Engineer: The target is archaeal ribonuclease P protein component 2, possibly just one domain of it: MSIAPTLRPNKRYIAFKVNIEGPIKTQEAVKTILREATGFFGENTASRFGLWLTEFDEEKKQGILSCNRKYKGEAVAALTLIGSVGGSDASFQVLGVSGTIKALKRKFLKDGSNMSAL

The starting design is a 66-residue minibinder: MLEEFEEAVKAFAETGDPEVLVLIVQSGNPKYKKALREAIKENGPLTAENALEIFKKFLEKLEKSQ

Structure prediction before any mutation:
């Protein structure tokens, strides 16, 4: 007997924009997100979030962060609470959350706020 | 506001329910963000075990900022 395929996505994808003067590199974004999440929630708890920076566009300063479905609220809070990147004042603005990257990008494009393809 | 917040803090402390975090994030209020960040920095990472203390400190910081 086979186990049915996953009927619910076990991940959530968070689209975000970084408000910062000057450039931001992908490595800076991922290091900041992981460090700040650990600082806010502790290493053991934050390790459960399953945080992964799936995509980051350095020109648009926008990205997609994946996390475990159970910890969506904590992941959004960790992003929102960040106050700096590399010593420069910064903020992370959540643009949308979805169960798939495809739906996230469609919803993100329909909002018309952050994608040049529209 | 205070009564919903206290219930949400108790739920976080008892079950880990993140609704109190959602309430703070949805407010959009930069004073709430700053107060929470400072309360965590001063008292350690947020856990269910210390949640009541951290959110008490959070409220104290908001009162002093007025």
């Amino acid at each position: 007997m086979s186990i049915a395929p996953t009927l619910r996505p076990n991940k959530r994808y968070i689209a975000f924009k970084v408000n910062i003067e000057g450039p931001i590199k992908t490595q800076e974004a991922v290091k900041t997100i992981l460090r700040e999440a650990t600082g806010f929630f502790g290493e053991n708890t934050a390790s459960r979030f399953g945080l992964w920076l799936t995509e980051f566009d350095e020109e648009k300063k926008q990205g997609i962060l994946s996390c475990n479905r159970k910890y969506k609220g904590e992941a959004v809070a960790a992003l929102t609470l960040i106050g700096s990147v590399g010593g420069s004042d910064a903020s992370f603005q959540v643009l949308g959350v979805s169960g798939t990257i495809k739906a996230l990008k469609r919803k993100f494009l329909k909002d018309g706020s952050n994608m040049s393809a529209l | 506001m205070l009564e919903e917040f206290e219930e949400a803090v108790k739920a976080f402390a008892e079950t880990g329910d993140p609704e109190v975090l959602v309430l703070i994030v949805q407010s959009g209020n930069p004073k709430y963000k700053k107060a929470l960040r400072e309360a965590i920095k001063e008292n350690g990472p947020l856990t269910a075990e210390n949640a009541l203390e951290i959110f008490k400190k959070f409220l104290e910081k908001l009162e002093k900022s007025q």

How does it sit?

Analyst: Every structure and shift in binding here is a computational prediction, not an observation. On the binder's second helix, Pro18 meets target Glu74, Leu21 meets target Phe41 and Ala77, and Val25 meets target Ala77 and Thr80. The binder's third helix lays Lys33, Leu36, Arg37 and Ile40 across target Thr80, Leu81 and Phe40. The following loop brings Pro45 and Leu46 alongside target residues Phe40 to Gly42.

Engineer: What does Leu36→Ala do in the binder?

Analyst: Leu36 rests against target Leu81. The mutant shows a large predicted loss and has no reliable placement. Alanine is probably too short to cover that hydrophobic side chain.

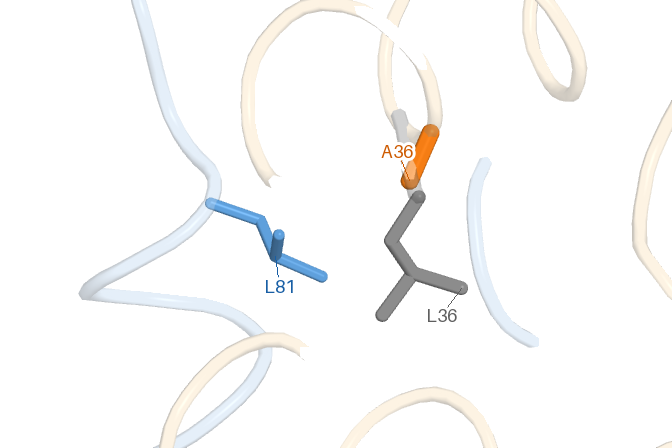
Leu36→Ala beside target Leu81, with the old side chain gray, the new one orange and target residues blue. Throughout, dashed lines are the polar contacts of just the one model drawn; the discussion ignores those that don't recur across predictions.

Engineer: And Lys64→Glu?

Analyst: Lys64, on the fourth helix, has no lasting contact with the target. The change is a predicted gain, so this mutant becomes the working design. Glutamate makes no lasting contact either, leaving the gain unexplained by the interface.

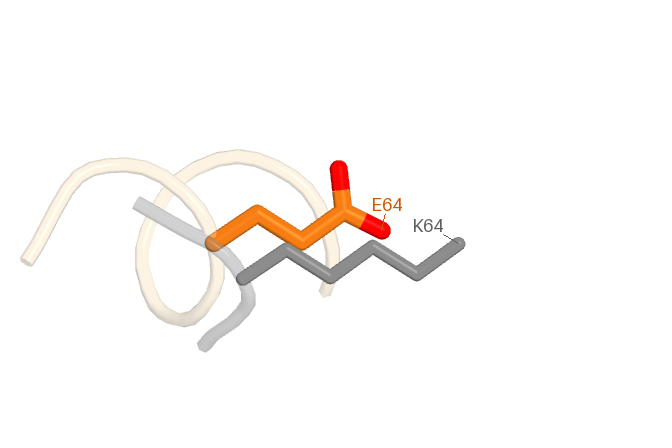
Lys64→Glu, with no target residue near enough to draw.

Engineer: What about Ala35→Leu/Glu53→Lys?

Analyst: These lie on the third and fourth helices, and neither steadily engages the target. The mutant is far inferior to the working design by the score. The new residues also lack steady contacts, so the cause is unclear.

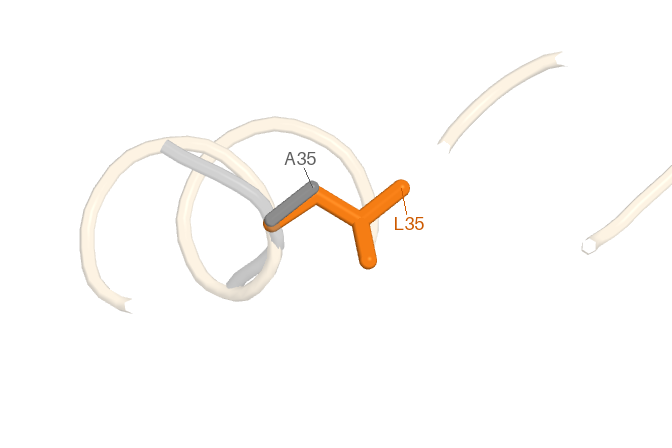
Ala35→Leu, with no target residue within drawing range.

Engineer: How does Arg37→Lys/Leu46→Ile fare?

Analyst: Arg37 lies against target Phe40 and hydrogen-bonds to the backbone of target Leu81, while Leu46 shares a backbone hydrogen bond with target Phe40. The predicted loss is large, with no dependable pose. Lysine's shorter reach or isoleucine's branching near the backbone could be responsible.

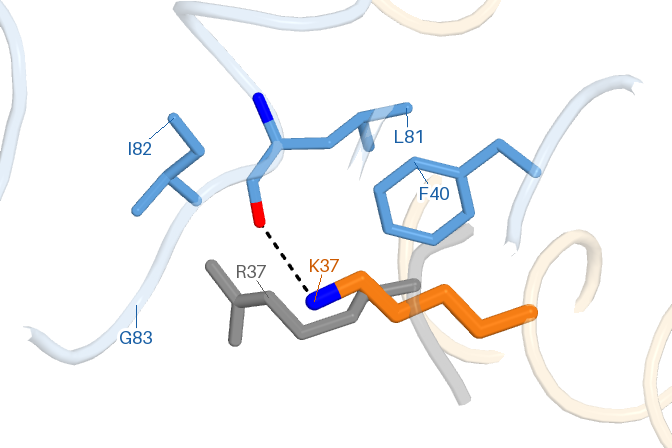
Arg37→Lys near target Phe40, Leu81, Ile82 and Gly83.

Engineer: What comes of Pro18→Ala?

Analyst: Pro18 touches target Glu74. This is a predicted loss. Alanine keeps that contact and binder Val22 reaches target Gly73, but binder Leu21 and Val25 leave target Ala77, and Leu21 also leaves target Phe41. The helix seems to settle differently.

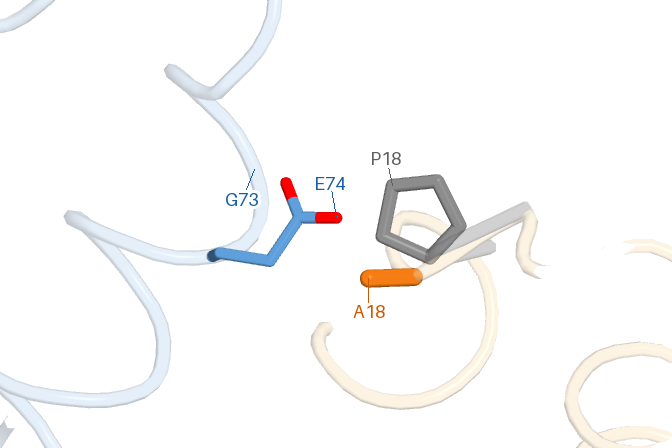
Pro18→Ala beside target Gly73 and Glu74.

Engineer: And Val25→Ile?

Analyst: Val25 sits on target Ala77 and Thr80. By the score, the mutant is far inferior. Isoleucine retains both partners and adds target Val76, so the contacts offer no clear explanation.

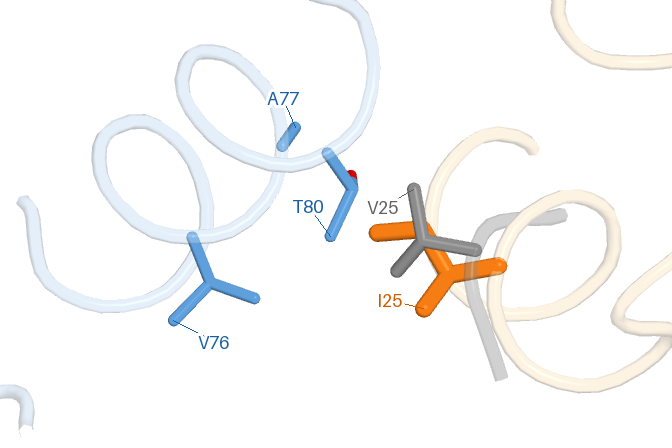
Val25→Ile with target Val76, Ala77 and Thr80.

Engineer: What happens with Leu21→Pro?

Analyst: Leu21 spans target Phe41 and Ala77. A large predicted loss follows. Proline keeps only Phe41, which binder Pro18 now also touches, and binder Val22 meets target Gly73 and Glu74. Lacking a backbone hydrogen-bond donor, proline may distort the helix here.

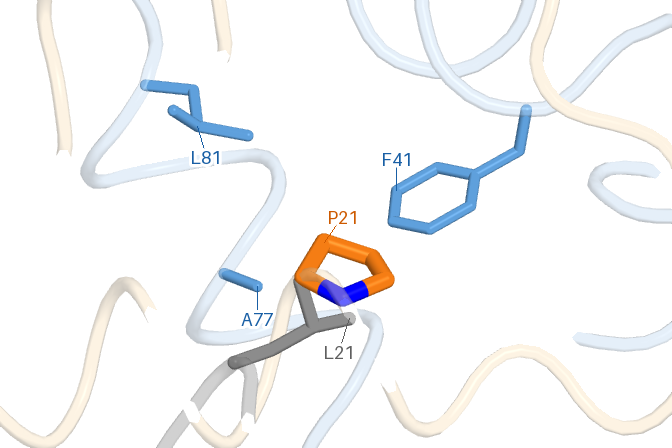
Leu21→Pro among target Phe41, Ala77 and Leu81.

Engineer: How about Lys41→Asn?

Analyst: Lys41, on the third helix, only grazes target Glu36 and Phe40. The change brings a large predicted loss. Asparagine brushes Phe40 alone, perhaps giving up a useful attraction to the acidic Glu36.

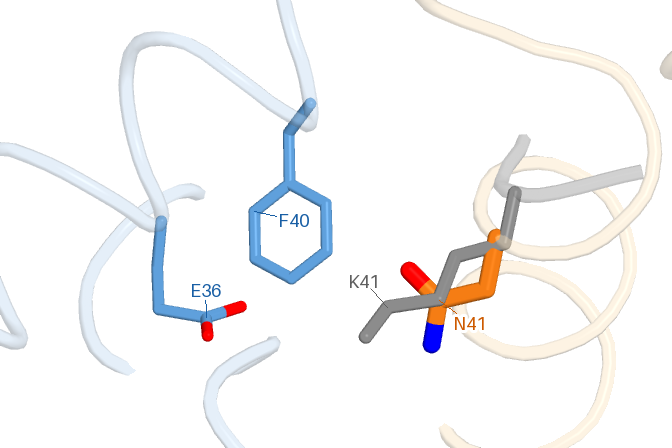
Lys41→Asn near target Glu36 and Phe40.

Engineer: And Leu36→Phe?

Analyst: Leu36's partner is target Leu81. The mutant is far inferior by the score, although the ring still touches that residue. Together with the alanine result, this suggests a space suited to leucine's size and shape.

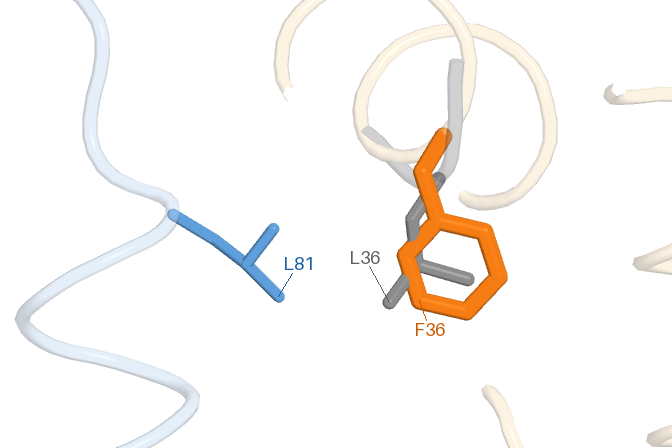
Leu36→Phe next to target Leu81.

Engineer: What does Ile40→Tyr do?

Analyst: Binder Ile40 leans on target Phe40. There is a large predicted loss, and the binder's position becomes uncertain. Tyrosine may be too bulky for this spot.

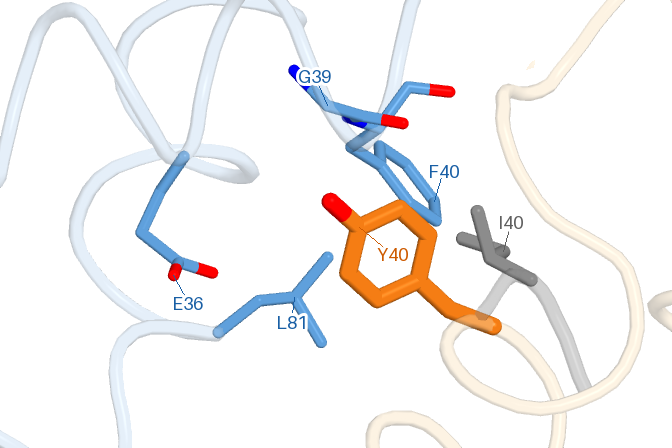
Ile40→Tyr with target Glu36, Gly39, Phe40 and Leu81.

Engineer: And Leu46→Phe in the loop?

Analyst: Leu46 bonds to target Phe40, backbone to backbone. The predicted loss is large. That bond survives, but binder Leu21 loses target Ala77 and binder Pro45 loses target Phe41. Binder Pro18 picks up target Phe41 and Thr45, while binder Asp17 nears target Glu74. The ring may tilt the binder, bringing two negative charges together.

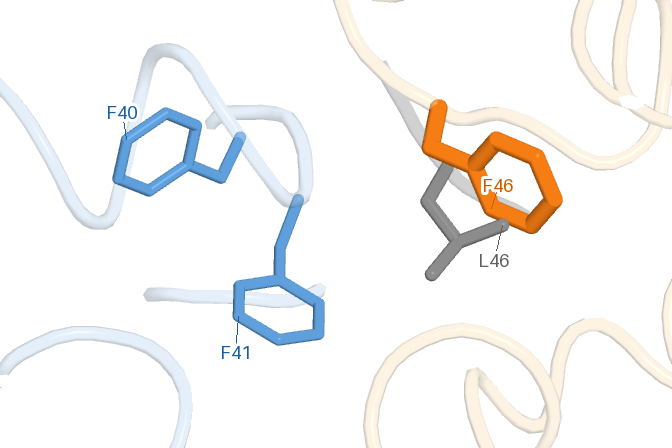
Leu46→Phe beside target Phe40 and Phe41.

Engineer: What about Val25→Phe?

Analyst: Val25 covers target Ala77 and Thr80. This mutant is far inferior by the score. Phenylalanine trades Thr80 for target Leu81, and binder Leu21 loses both its partners, possibly pushed away by the ring's bulk.

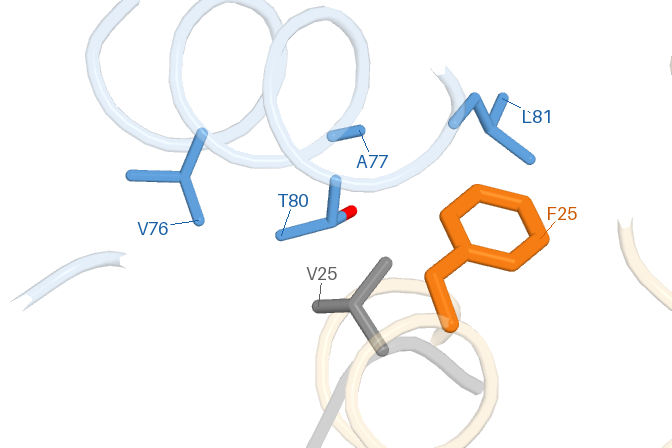
Val25→Phe among target Val76, Ala77, Thr80 and Leu81.

Engineer: How does Lys33→Leu/Arg37→His/Ile40→Val/Lys41→Glu turn out?

Analyst: In the working design, Lys33 touches target Thr80, Arg37 engages target Phe40 and Leu81, Ile40 meets target Phe40, and Lys41 skims target Glu36 and Phe40. The result is a large predicted loss, without a trustworthy pose. Shorter side chains and an acid near target Glu36 could both hurt, but no single change can be blamed.

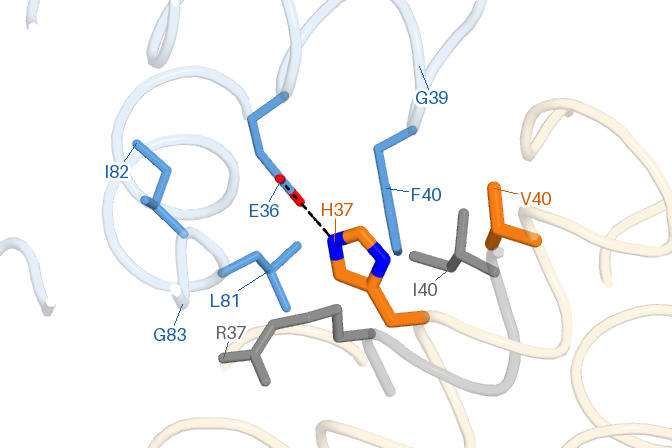
Arg37→His/Ile40→Val near target Glu36, Phe40, Leu81 and Gly83.

Engineer: And Pro18→Ser/Leu36→Met/Lys41→Arg/Pro45→Val?

Analyst: On the target, Pro18 meets Glu74, Leu36 meets Leu81, Lys41 brushes Glu36 and Phe40, and Pro45 covers Phe41 and Gly42. The mutant is far inferior by the score. Serine adds a hydrogen bond to target Glu74, methionine keeps target Leu81, arginine forms a salt bridge with target Glu36, and both arginine and valine press against target Phe40. Binder Val25 loses target Ala77, but these mostly richer contacts do not explain the drop.

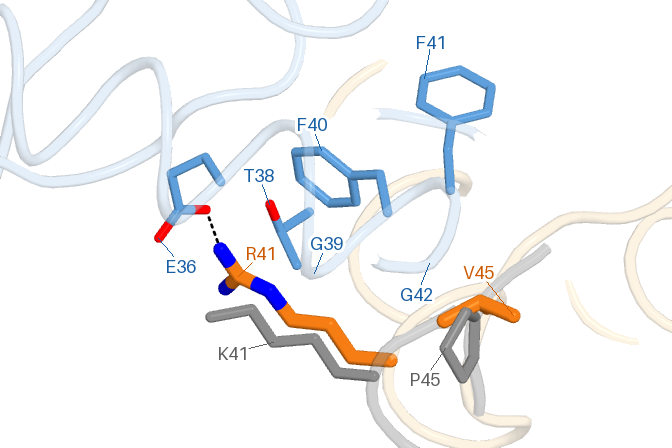
Pro45→Val/Lys41→Arg with target Glu36, Phe40, Phe41 and Gly42.

Engineer: What follows from Val25→Gln/Ile40→Asp?

Analyst: Val25 contacts target Ala77 and Thr80, and Ile40 contacts target Phe40. The pair gives a large predicted loss and no convincing placement. Polar side chains probably shed water at too high a cost on this largely nonpolar surface.

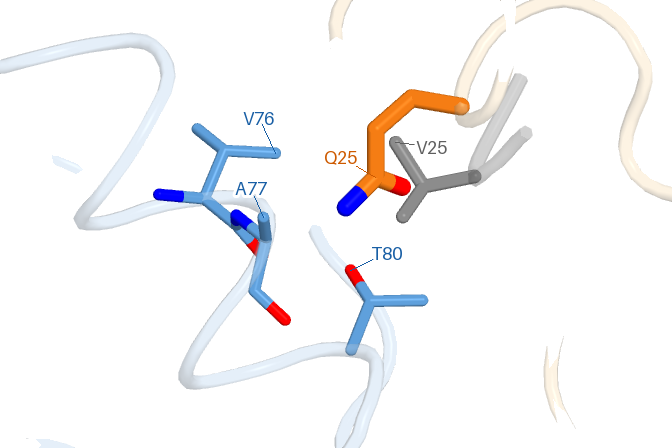
Val25→Gln laid onto the earlier design's pose, near target Val76, Ala77 and Thr80.

Engineer: And Leu46→Lys?

Analyst: Leu46 supplies the loop's backbone bond to target Phe40. The mutant is far inferior by the score and cannot be placed reliably. Although the bond uses the backbone, leucine's side chain may help position the loop.

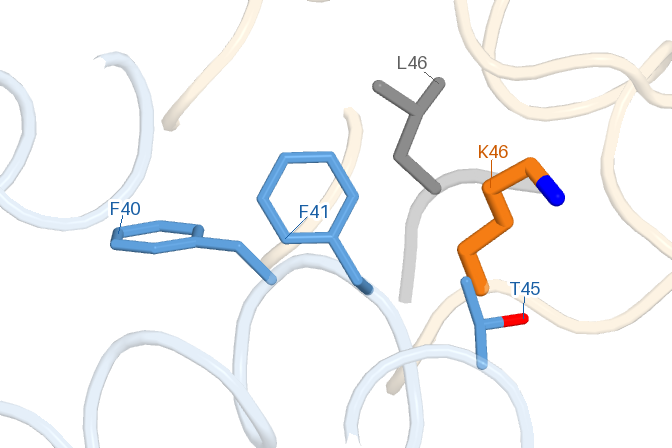
Leu46→Lys near target Phe40, Phe41 and Thr45.

Engineer: What does Arg37→Gln do?

Analyst: Arg37 touches target Phe40 and bonds to the backbone of target Leu81. The change is a predicted loss. Glutamine keeps the bond but rests on Leu81 instead of Phe40. Binder Lys33 gains a bond to the backbone of target Ile82, while binder Leu21 leaves target Ala77. Arginine's length probably lets it serve both partners at once.

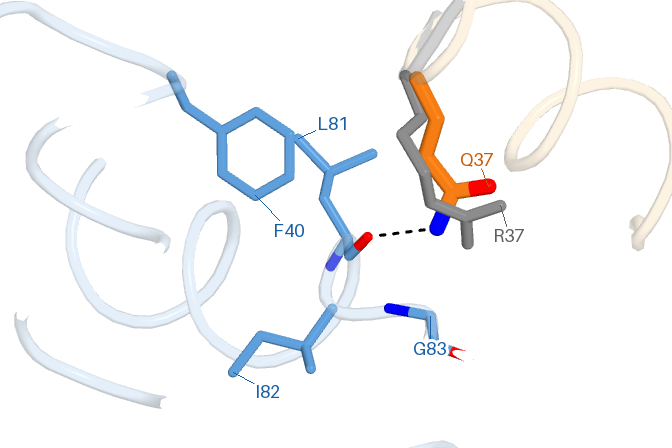
Arg37→Gln with target Phe40, Leu81, Ile82 and Gly83.

Engineer: How about Pro18→Ile/Val25→Ile?

Analyst: Pro18 meets target Glu74, and Val25 meets target Ala77 and Thr80. This is a large predicted gain, and the mutant becomes the working design. Ile18 spans target Phe41, Gly73 and Glu74, while Ile25 sits on target Thr80 and Leu81. Binder Glu19 forms a salt bridge with target Lys72, binder Val22 reaches target Gly73 and Val76, and binder Leu21 loses both partners. Since Val25→Ile alone is a large predicted loss, Ile18 makes the difference, perhaps by reseating the helix. Whether it needs Ile25 is untested.

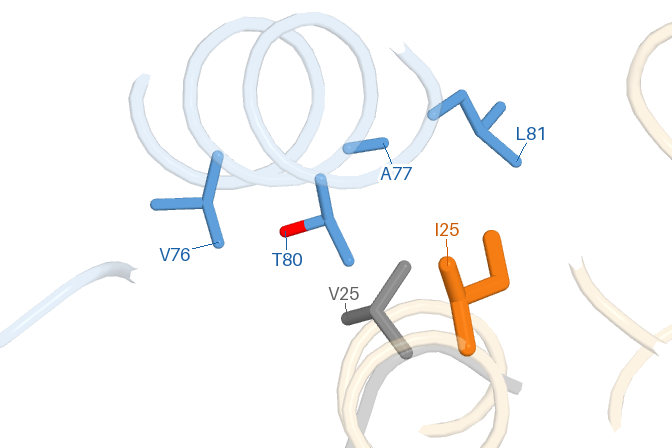
Val25→Ile among target Val76, Ala77, Thr80 and Leu81.

Engineer: And Phe12→Tyr/Val22→Ala/Gln26→Lys/Pro30→Lys?

Analyst: Phe12 and Pro30, on the first and third helices, have no lasting target contacts. On the second, Val22 touches target Gly73 and Val76, and Gln26 touches that same Val76. The mutant is superior by the score and becomes the working design. Tyr12 grazes target Phe41, Ala22 keeps only target Gly73, Lys26 spans target Val76 and Val94, and Lys30 finds no steady partner. Binder Leu46 also gains target Phe41. The long chain of Lys26 may extend the packing, though no change is isolated.

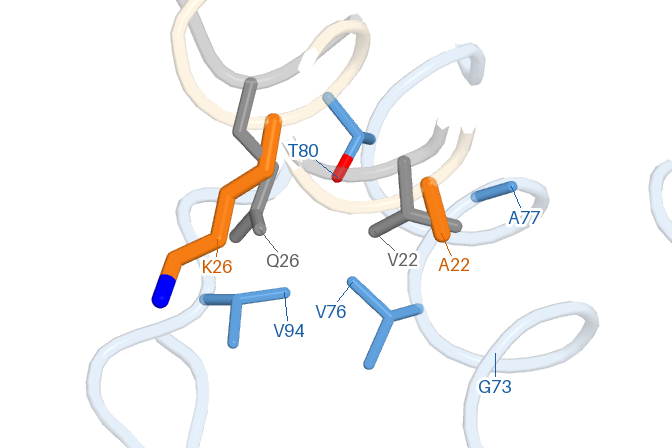
Gln26→Lys/Val22→Ala near target Gly73, Val76 and Val94.

Engineer: Which design is best overall?

Analyst: That one, with a large predicted gain over the start and a confidently modelled interface. It carries Phe12→Tyr/Pro18→Ile/Val22→Ala/Val25→Ile/Gln26→Lys/Pro30→Lys/Lys64→Glu.

Its sequence is: MLEEFEEAVKAYAETGDIEVLALIIKSGNKKYKKALREAIKENGPLTAENALEIFKKFLEKLEESQ

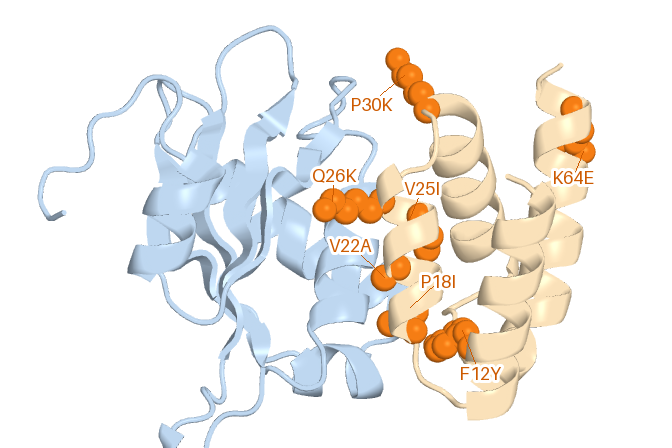
The final complex, with the target pale blue, the binder pale orange and side chains that differ from the start as orange spheres.

Engineer: What does this target want from a binder?

Analyst: The predictions favor closely fitted aliphatic side chains on its hydrophobic patch: binder Ile18 against target Phe41, Gly73 and Glu74, Leu36 on target Leu81, and Ile40 on target Phe40. Binder Ile25 covers target Thr80 and Leu81, but is supported only alongside Ile18. In the binder's loop, they favor keeping Pro45 and Leu46, with the backbone bond to target Phe40.

Around that patch, they favor long charged side chains: binder Arg37 linking target Phe40 to the backbone of target Leu81, and Lys41 pairing with target Glu36. The best design also sets Glu19 against target Lys72 and Lys26 along target Val76 and Val94.

They disfavor aromatic rings at binder positions 25, 36, 40 and 46, proline at 21, lysine at 46, and shorter side chains at 36, 37 and 41. Extra contacts alone do not ensure a predicted gain, and a change that loses by itself can still belong to a superior combination.